An antibody Fv modelled against tRNA 2-thiouridine synthesizing protein A

Target, from Aquisalimonas (possibly one domain of the protein): MTSHFDRELDVTGLNCPLPILRTKRELVRMDAGQVLRVMATDPHAVIDFLAFTEKTANRMVDYWDTDGIYYFLVEKAD

Starting Fv: VH: EVQLVESGGNLVQPGGSLRLSCEVSGFTFSDYAMSWVRQAPGQGLEWLSIIYVAGHTNYAESVKDRFTISRPDSKNTLYLQMNSLRAEDTGTYFCARHDLSLLHSMDVWGQGTTVTVSS VL: DIQMTQSPSSLSASVGDRVTITCQASQDIGIFLNWYQQKPGKAPKLLIYGSSNLHTGVSSKFSGSGSGTHFTLTISSLQPEDIATYYCQQSFRLPYSFGGGTKVEIK

The predicted pose of the binder on its target:
Amino acid sequence: MTSHFDRELDVTGLNCPLPILRTKRELVRMDAGQVLRVMATDPHAVIDFLAFTEKTANRMVDYWDTDGIYYFLVEKAD
Amino acid sequence: EVQLVESGGNLVQPGGSLRLSCEVSGFTFSDYAMSWVRQAPGQGLEWLSIIYVAGHTNYAESVKDRFTISRPDSKNTLYLQMNSLRAEDTGTYFCARHDLSLLHSMDVWGQGTTVTVSS
Amino acid sequence: DIQMTQSPSSLSASVGDRVTITCQASQDIGIFLNWYQQKPGKAPKLLIYGSSNLHTGVSSKFSGSGSGTHFTLTISSLQPEDIATYYCQQSFRLPYSFGGGTKVEIK
């Protein structure tokens, strides 16, 4: 198993809507098929990221939490 | 058809080891997080461990450092290595699939394999 | 760690009765609460995810509600096939945890 990612974005301490807004900005700078790992502490981020990937073509590879931090693996759409 | 089939349950002595297997079919194994859940006879469900798509793992405190969850890339099989077994580990062990679109709820379960720890 | 407390631990009701089971979390878990049904000798089956979302193929007699720390599962009209133990489970933070279960029987 590999937790491959091409870029990492730390949005810990930020609350809705900042985690999504920062993620959108970072994804603009990425190539299709690249994976962004996002770190967030706002638990509402889980729902926000699922809605974001459902509404856009970007794919949620997985998410999990460790020590109060939620991690999201988001694959940039073509 | 989505299926999970556990095996490897057996009678073992306290302090012994056992490896459980969960063979999956009907879905792309690498796309789903997987858990082990146990149930002592006549008791409720106890979540034991998860392994995510990205390979991160977590364990219930009751089994931490004694049990190891794994999912080798080349197999459609989830494993639970159980060491230093105790009488309180007796029960039925289920594997379960998590679906991230269902908020990581456990949407598919196996039928379970029974582990008995007794002298 | 998050503790889940179910009530009642068991109940007995007549066919056709409306049945309500409650689940209390030791801290705010938002809507990250799932409900499972386990019939005797069988594996658990997902009924409700995210507090109120009915899983595909599950009868609409089941409904869930709540957020934060208090959640309910309702069976609108109890039938013999609903004899089971029902479990709530939080998926808000690791380690995940189940409630103690509610055994439902027919009088």

The site ran along the target strand from Met60 to Asp65 and extended to Tyr70, to Pro43 in a loop, and to Val46 and Ile47 in a helix. CDR-H2 and CDR-H3 met the strand, CDR-L1 the helix, and CDR-L3 Pro43, Asp65 and Tyr70. Antibody residues are marked VH or VL and numbered sequentially along each chain; unmarked residues belong to the target. All structures and outcomes here are model predictions, untested by experiment. Each mutant was made from, and compared with, the best design so far, called the template.

With VH p.His104Arg, computed binding fell steeply. This CDR-H3 histidine had hydrogen-bonded to Asp62 and to the backbone of Tyr63, while resting against that tyrosine. The mutant had no reliable pose, suggesting that the longer arginine was hard to accommodate.

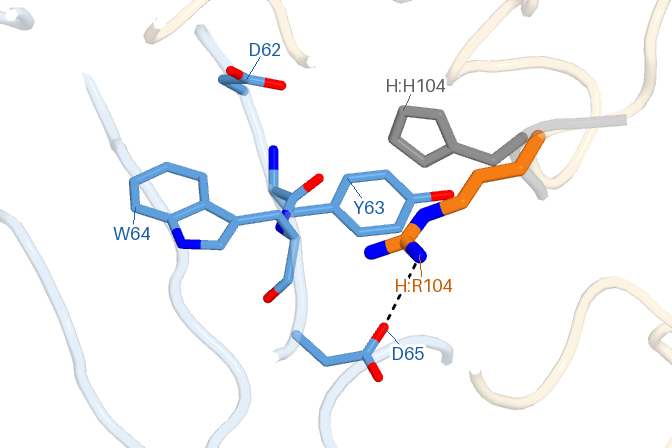
VH p.His104Arg near Asp62 and Tyr63, with the old side chain gray, the new one orange and target residues blue. Only one of the repeated predictions is pictured each time, with dashes for its possible hydrogen bonds; some don't hold up in repeat predictions, and the text doesn't count them.

VL p.Phe32Arg + p.Leu94Thr ranked better and became the template. In CDR-L1, the arginine kept the phenylalanine's contact with Val46 but not with Ile47. In CDR-L3, the threonine kept the backbone hydrogen bond to Asp65 and replaced leucine's packing with a side-chain hydrogen bond, a plausible match for a carboxylate. VH Asn58 and VH Leu100 gained hydrogen bonds to the strand, while VL Arg93 lost its bond to Tyr70. Neither mutation could be credited alone.

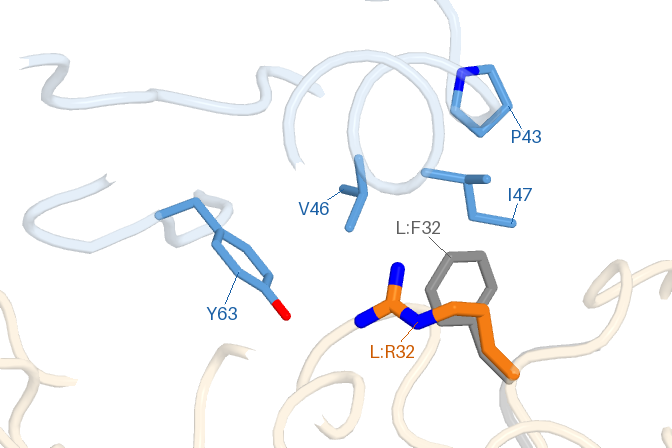
VL p.Phe32Arg beside Pro43, Val46, Ile47 and Tyr63.

VL p.Phe92Leu left the ranking about level and was not kept. This CDR-L3 position lost its packing on Pro43 but retained its backbone hydrogen bond to Tyr70, and VH Ala54 picked up contacts with Ser3 and Asp62. The aromatic ring appeared dispensable.

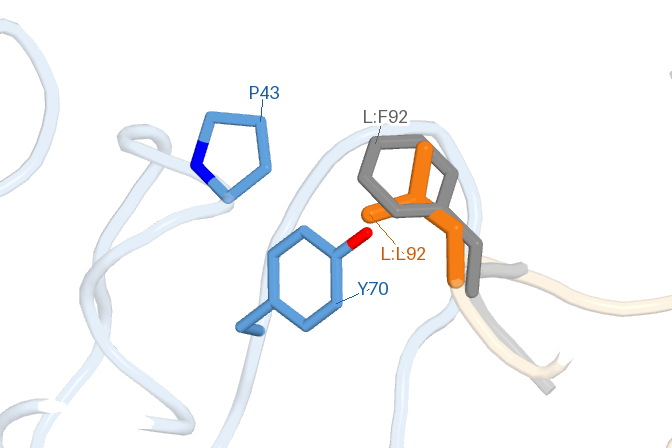
VL p.Phe92Leu with Pro43 and Tyr70.

VH p.His104Arg, now made on the newer template, was again computed to be highly unfavorable. This time the arginine formed a salt bridge with Asp62 and still touched Tyr63, but the backbones of VH 104 and VH Leu100 lost their hydrogen bonds to that tyrosine. Charge pairing apparently could not make up for a disturbed fit between loop and strand.

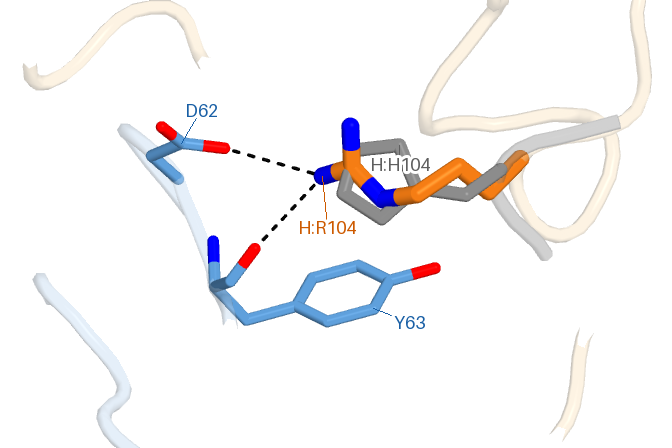
VH p.His104Arg against Asp62 and Tyr63.

VH p.Tyr52Gln + VL p.Arg93Asn ranked far worse and yielded no dependable pose. The CDR-H2 tyrosine had lain against Asp62 and Trp64, whereas the CDR-L3 arginine had only grazed Asp65 and Tyr70. Loss of the broad aromatic face was the likelier cause, though the pair did not separate the effects.

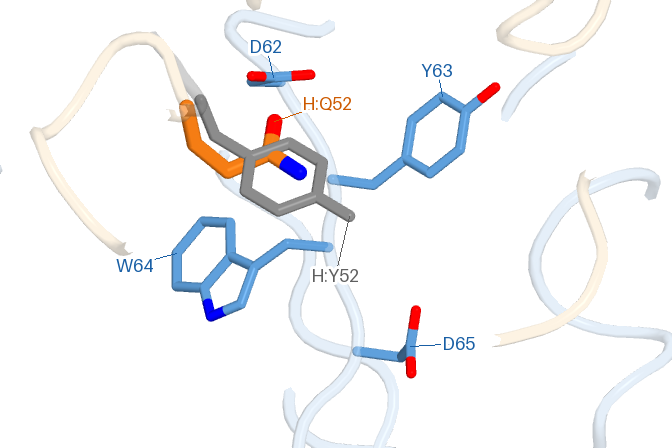
VH p.Tyr52Gln laid onto the template's pose, with Asp62, Tyr63, Trp64 and Asp65.

For VL p.Arg32Tyr + p.Thr94Gln, computed binding was essentially unchanged, and the template stayed. The tyrosine reached Ile47 as well as Val46 and hydrogen-bonded to the backbone of Pro43. The glutamine kept the backbone bond to Asp65 but lost threonine's side-chain bond, and the bonds gained earlier by VH Asn58 and VH Leu100 disappeared. Gains and losses may have cancelled.

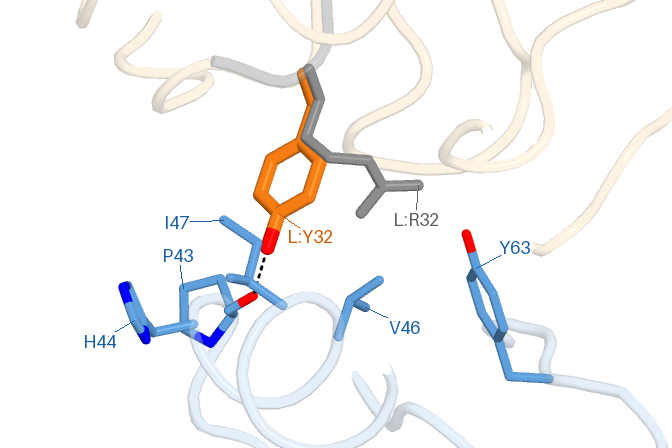
VL p.Arg32Tyr near Pro43, Val46 and Ile47.

Computed binding dropped sharply with VH p.Leu103Arg. The CDR-H3 leucine had only brushed Val46, Ile47, Leu50 and Tyr63, yet its replacement left no trustworthy pose. A charged group was probably ill suited to this largely hydrophobic patch.

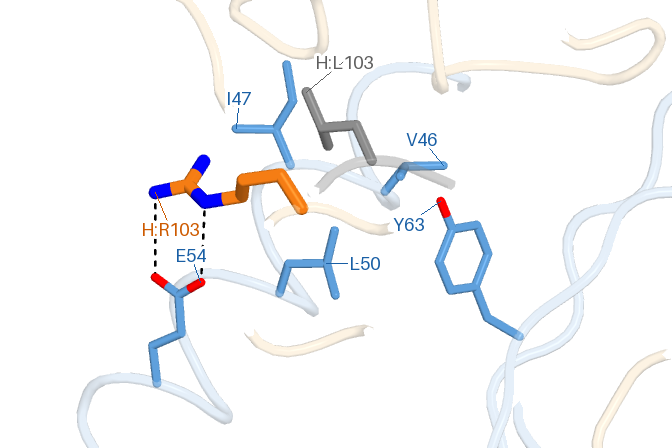
VH p.Leu103Arg facing Val46, Ile47, Leu50, Glu54 and Tyr63.

VL p.Tyr96Phe was computed to be neutral and was not retained. Either ring at this CDR-L3 position made only glancing contact with Asp65, so the hydroxyl seemed to contribute little.

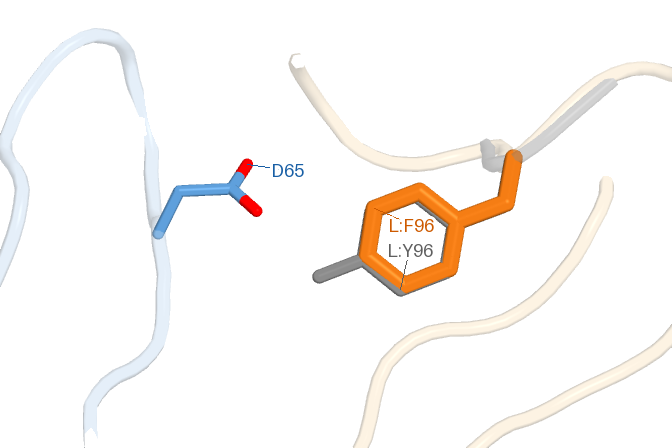
VL p.Tyr96Phe beside Asp65.

VL p.Phe92Trp ranked worse. Tryptophan preserved both the packing on Pro43 and the backbone hydrogen bond to Tyr70, so the contacts did not explain the decline. Since leucine had been tolerated, the bulk of the indole was a possible cause.

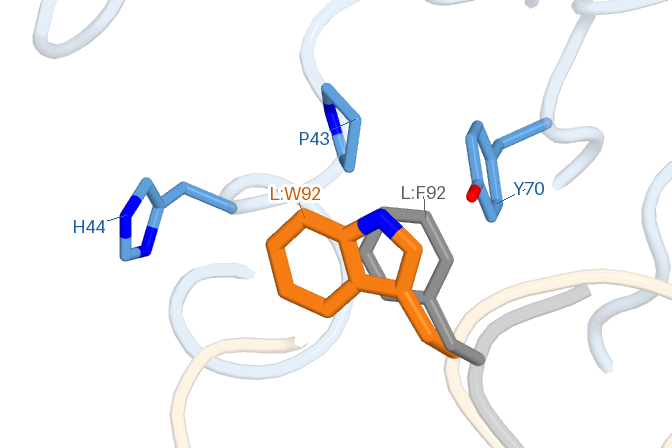
VL p.Phe92Trp with Pro43, His44 and Tyr70.

VH p.His104Ile + VL p.Arg32Leu sent computed binding far down. The leucine touched Val46 as the arginine had. The isoleucine still lay against Tyr63, but histidine's hydrogen bonds to Asp62 and Tyr63 were gone, as was the bond from VH Leu100. Together with the arginine mutants at VH 104, this pointed to a need for a compact polar ring, although the VL mutation may have contributed.

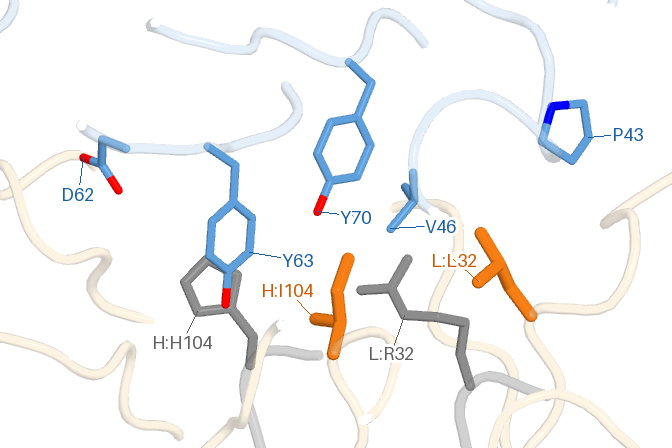
VH p.His104Ile + VL p.Arg32Leu among Pro43, Val46, Asp62, Tyr63 and Tyr70.

VH p.Ser101Gly ranked about the same and was set aside. The CDR-H3 serine had no persistent contact with the target, and the glycine merely skimmed Leu50, consistent with a peripheral position.

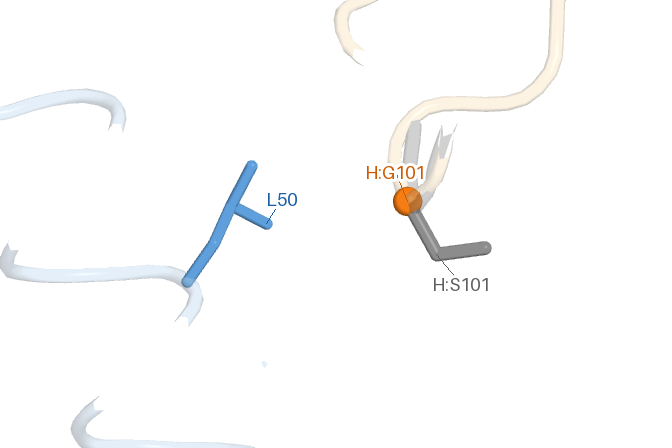
VH p.Ser101Gly near Leu50.

Computed binding went up with VH p.Ala54Arg, which became the template. The CDR-H2 alanine had touched Trp64; the arginine instead lay against Val61 and Leu73. Its long aliphatic stem probably covered enough hydrophobic surface to outweigh the nearby like charge of Arg59.

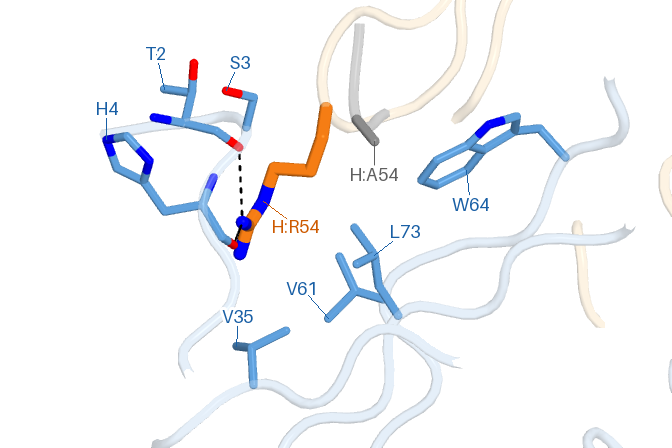
VH p.Ala54Arg with Val61, Trp64 and Leu73.

VH p.Tyr52Asn was computed to be strongly unfavorable, with no credible pose. In this template the tyrosine had spanned Asp62, Tyr63 and Trp64. As a lone mutation, it supported the earlier inference that an amide could not replace the ring.

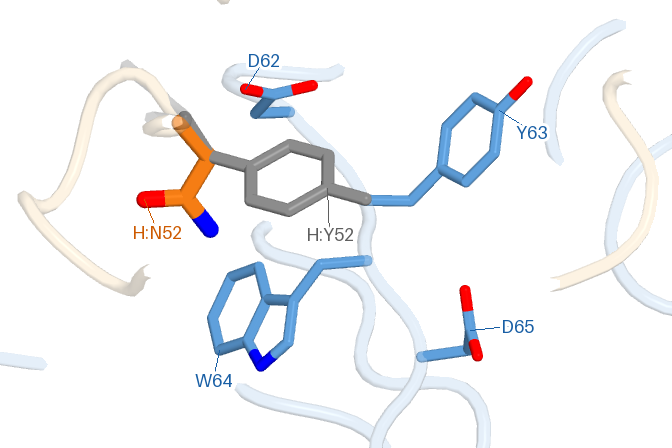
VH p.Tyr52Asn laid onto the template's pose, with Asp62, Tyr63, Trp64 and Asp65.

VH p.Ala33Asn + p.Asn58Lys ranked far below the template and could not be placed reliably. The CDR-H1 alanine had sat just within reach of Asp62, and the CDR-H2 asparagine had hydrogen-bonded to the backbone of Asp65. Crowding at the first position, loss of that bond at the second, or both could have been responsible.

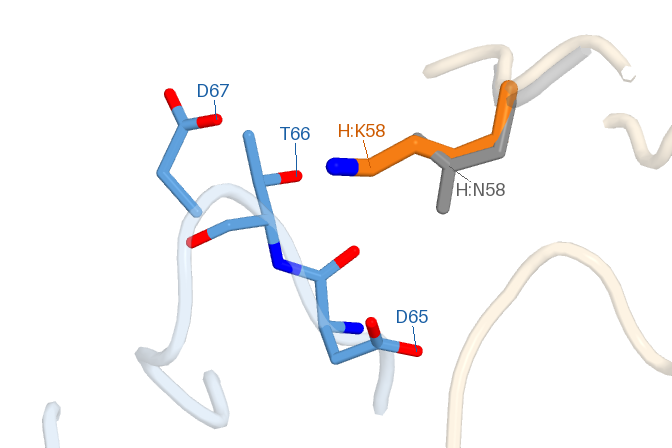
VH p.Asn58Lys laid onto the template's pose, with Asp65, Thr66 and Asp67.

VH p.Val53Arg + p.Leu100Val lowered computed binding greatly. In CDR-H2, the arginine hydrogen-bonded to the backbone of Met60, but the position lost its backbone bond to Asp62. In CDR-H3, the shorter valine touched Leu50 in place of Met60, Asp62 and Tyr63. VH His104 also lost its bond to the Tyr63 backbone and VH Arg54 left Leu73. Despite new hydrogen bonds elsewhere, the hold on the strand seemed to have loosened, through either mutation or both.

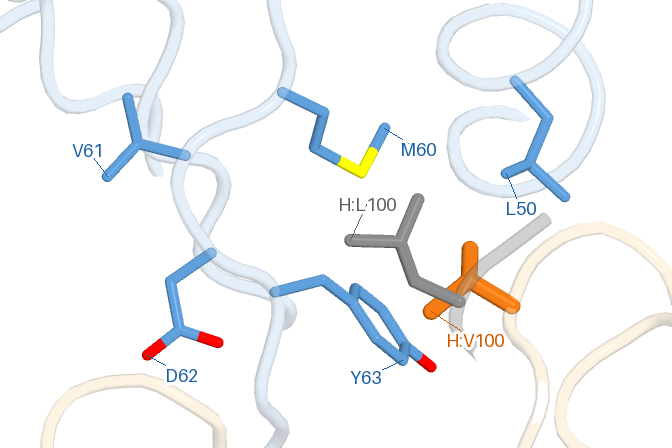
VH p.Leu100Val with Leu50, Met60, Asp62 and Tyr63.

VH p.Val53Ile ranked better and was carried forward. Isoleucine kept valine's backbone hydrogen bond and packing with Asp62, and VH His56 gained packing on Thr66. A slightly larger beta-branched residue may have settled the loop more snugly, though its own contacts showed no difference.

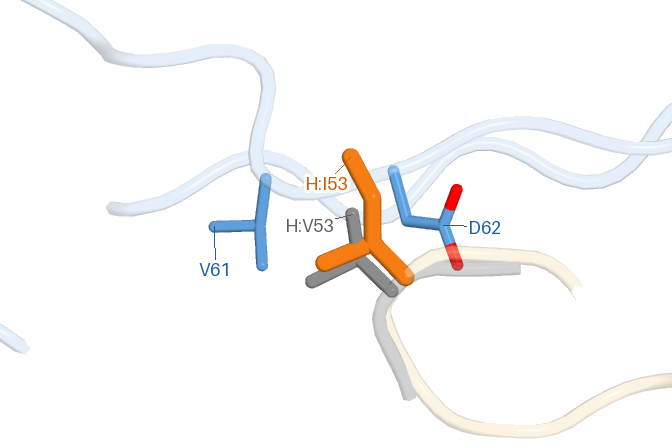
VH p.Val53Ile beside Val61 and Asp62.

The best design thus carried VH p.Val53Ile + p.Ala54Arg and VL p.Phe32Arg + p.Leu94Thr. It ranked far better than the starting Fv, with a confidently predicted interface.

Final Fv: VH: EVQLVESGGNLVQPGGSLRLSCEVSGFTFSDYAMSWVRQAPGQGLEWLSIIYIRGHTNYAESVKDRFTISRPDSKNTLYLQMNSLRAEDTGTYFCARHDLSLLHSMDVWGQGTTVTVSS VL: DIQMTQSPSSLSASVGDRVTITCQASQDIGIRLNWYQQKPGKAPKLLIYGSSNLHTGVSSKFSGSGSGTHFTLTISSLQPEDIATYYCQQSFRTPYSFGGGTKVEIK

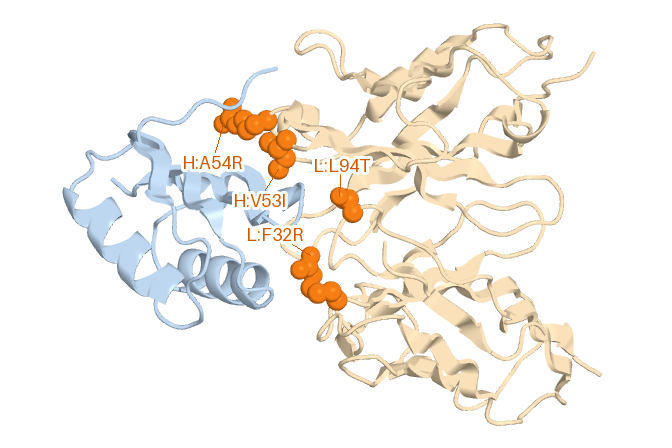
The final complex, with the target pale blue, the Fv pale orange and side chains that differ from the start as orange spheres.

The predictions favored a binder that held the strand around Asp62 to Asp65 through backbone hydrogen bonds and close packing. Its core was an aromatic ring at VH 52 against Tyr63 and Trp64, histidine at VH 104 against Tyr63, isoleucine at VH 53 on Asp62, and a long side chain at VH 54 reaching Val61 and Leu73. Leucine at VH 103 suited the hydrophobic helix face. Leucine at VH 100, asparagine at VH 58 and the pairing of VL Arg32 with VL Thr94 were supported only by combined mutations. VH 101, VL 96 and VL 92 allowed some latitude, the last accepting phenylalanine or leucine. The models disfavored amides at VH 52, tryptophan at VL 92, and arginine at VH 103 or VH 104, even when the latter formed a salt bridge with Asp62.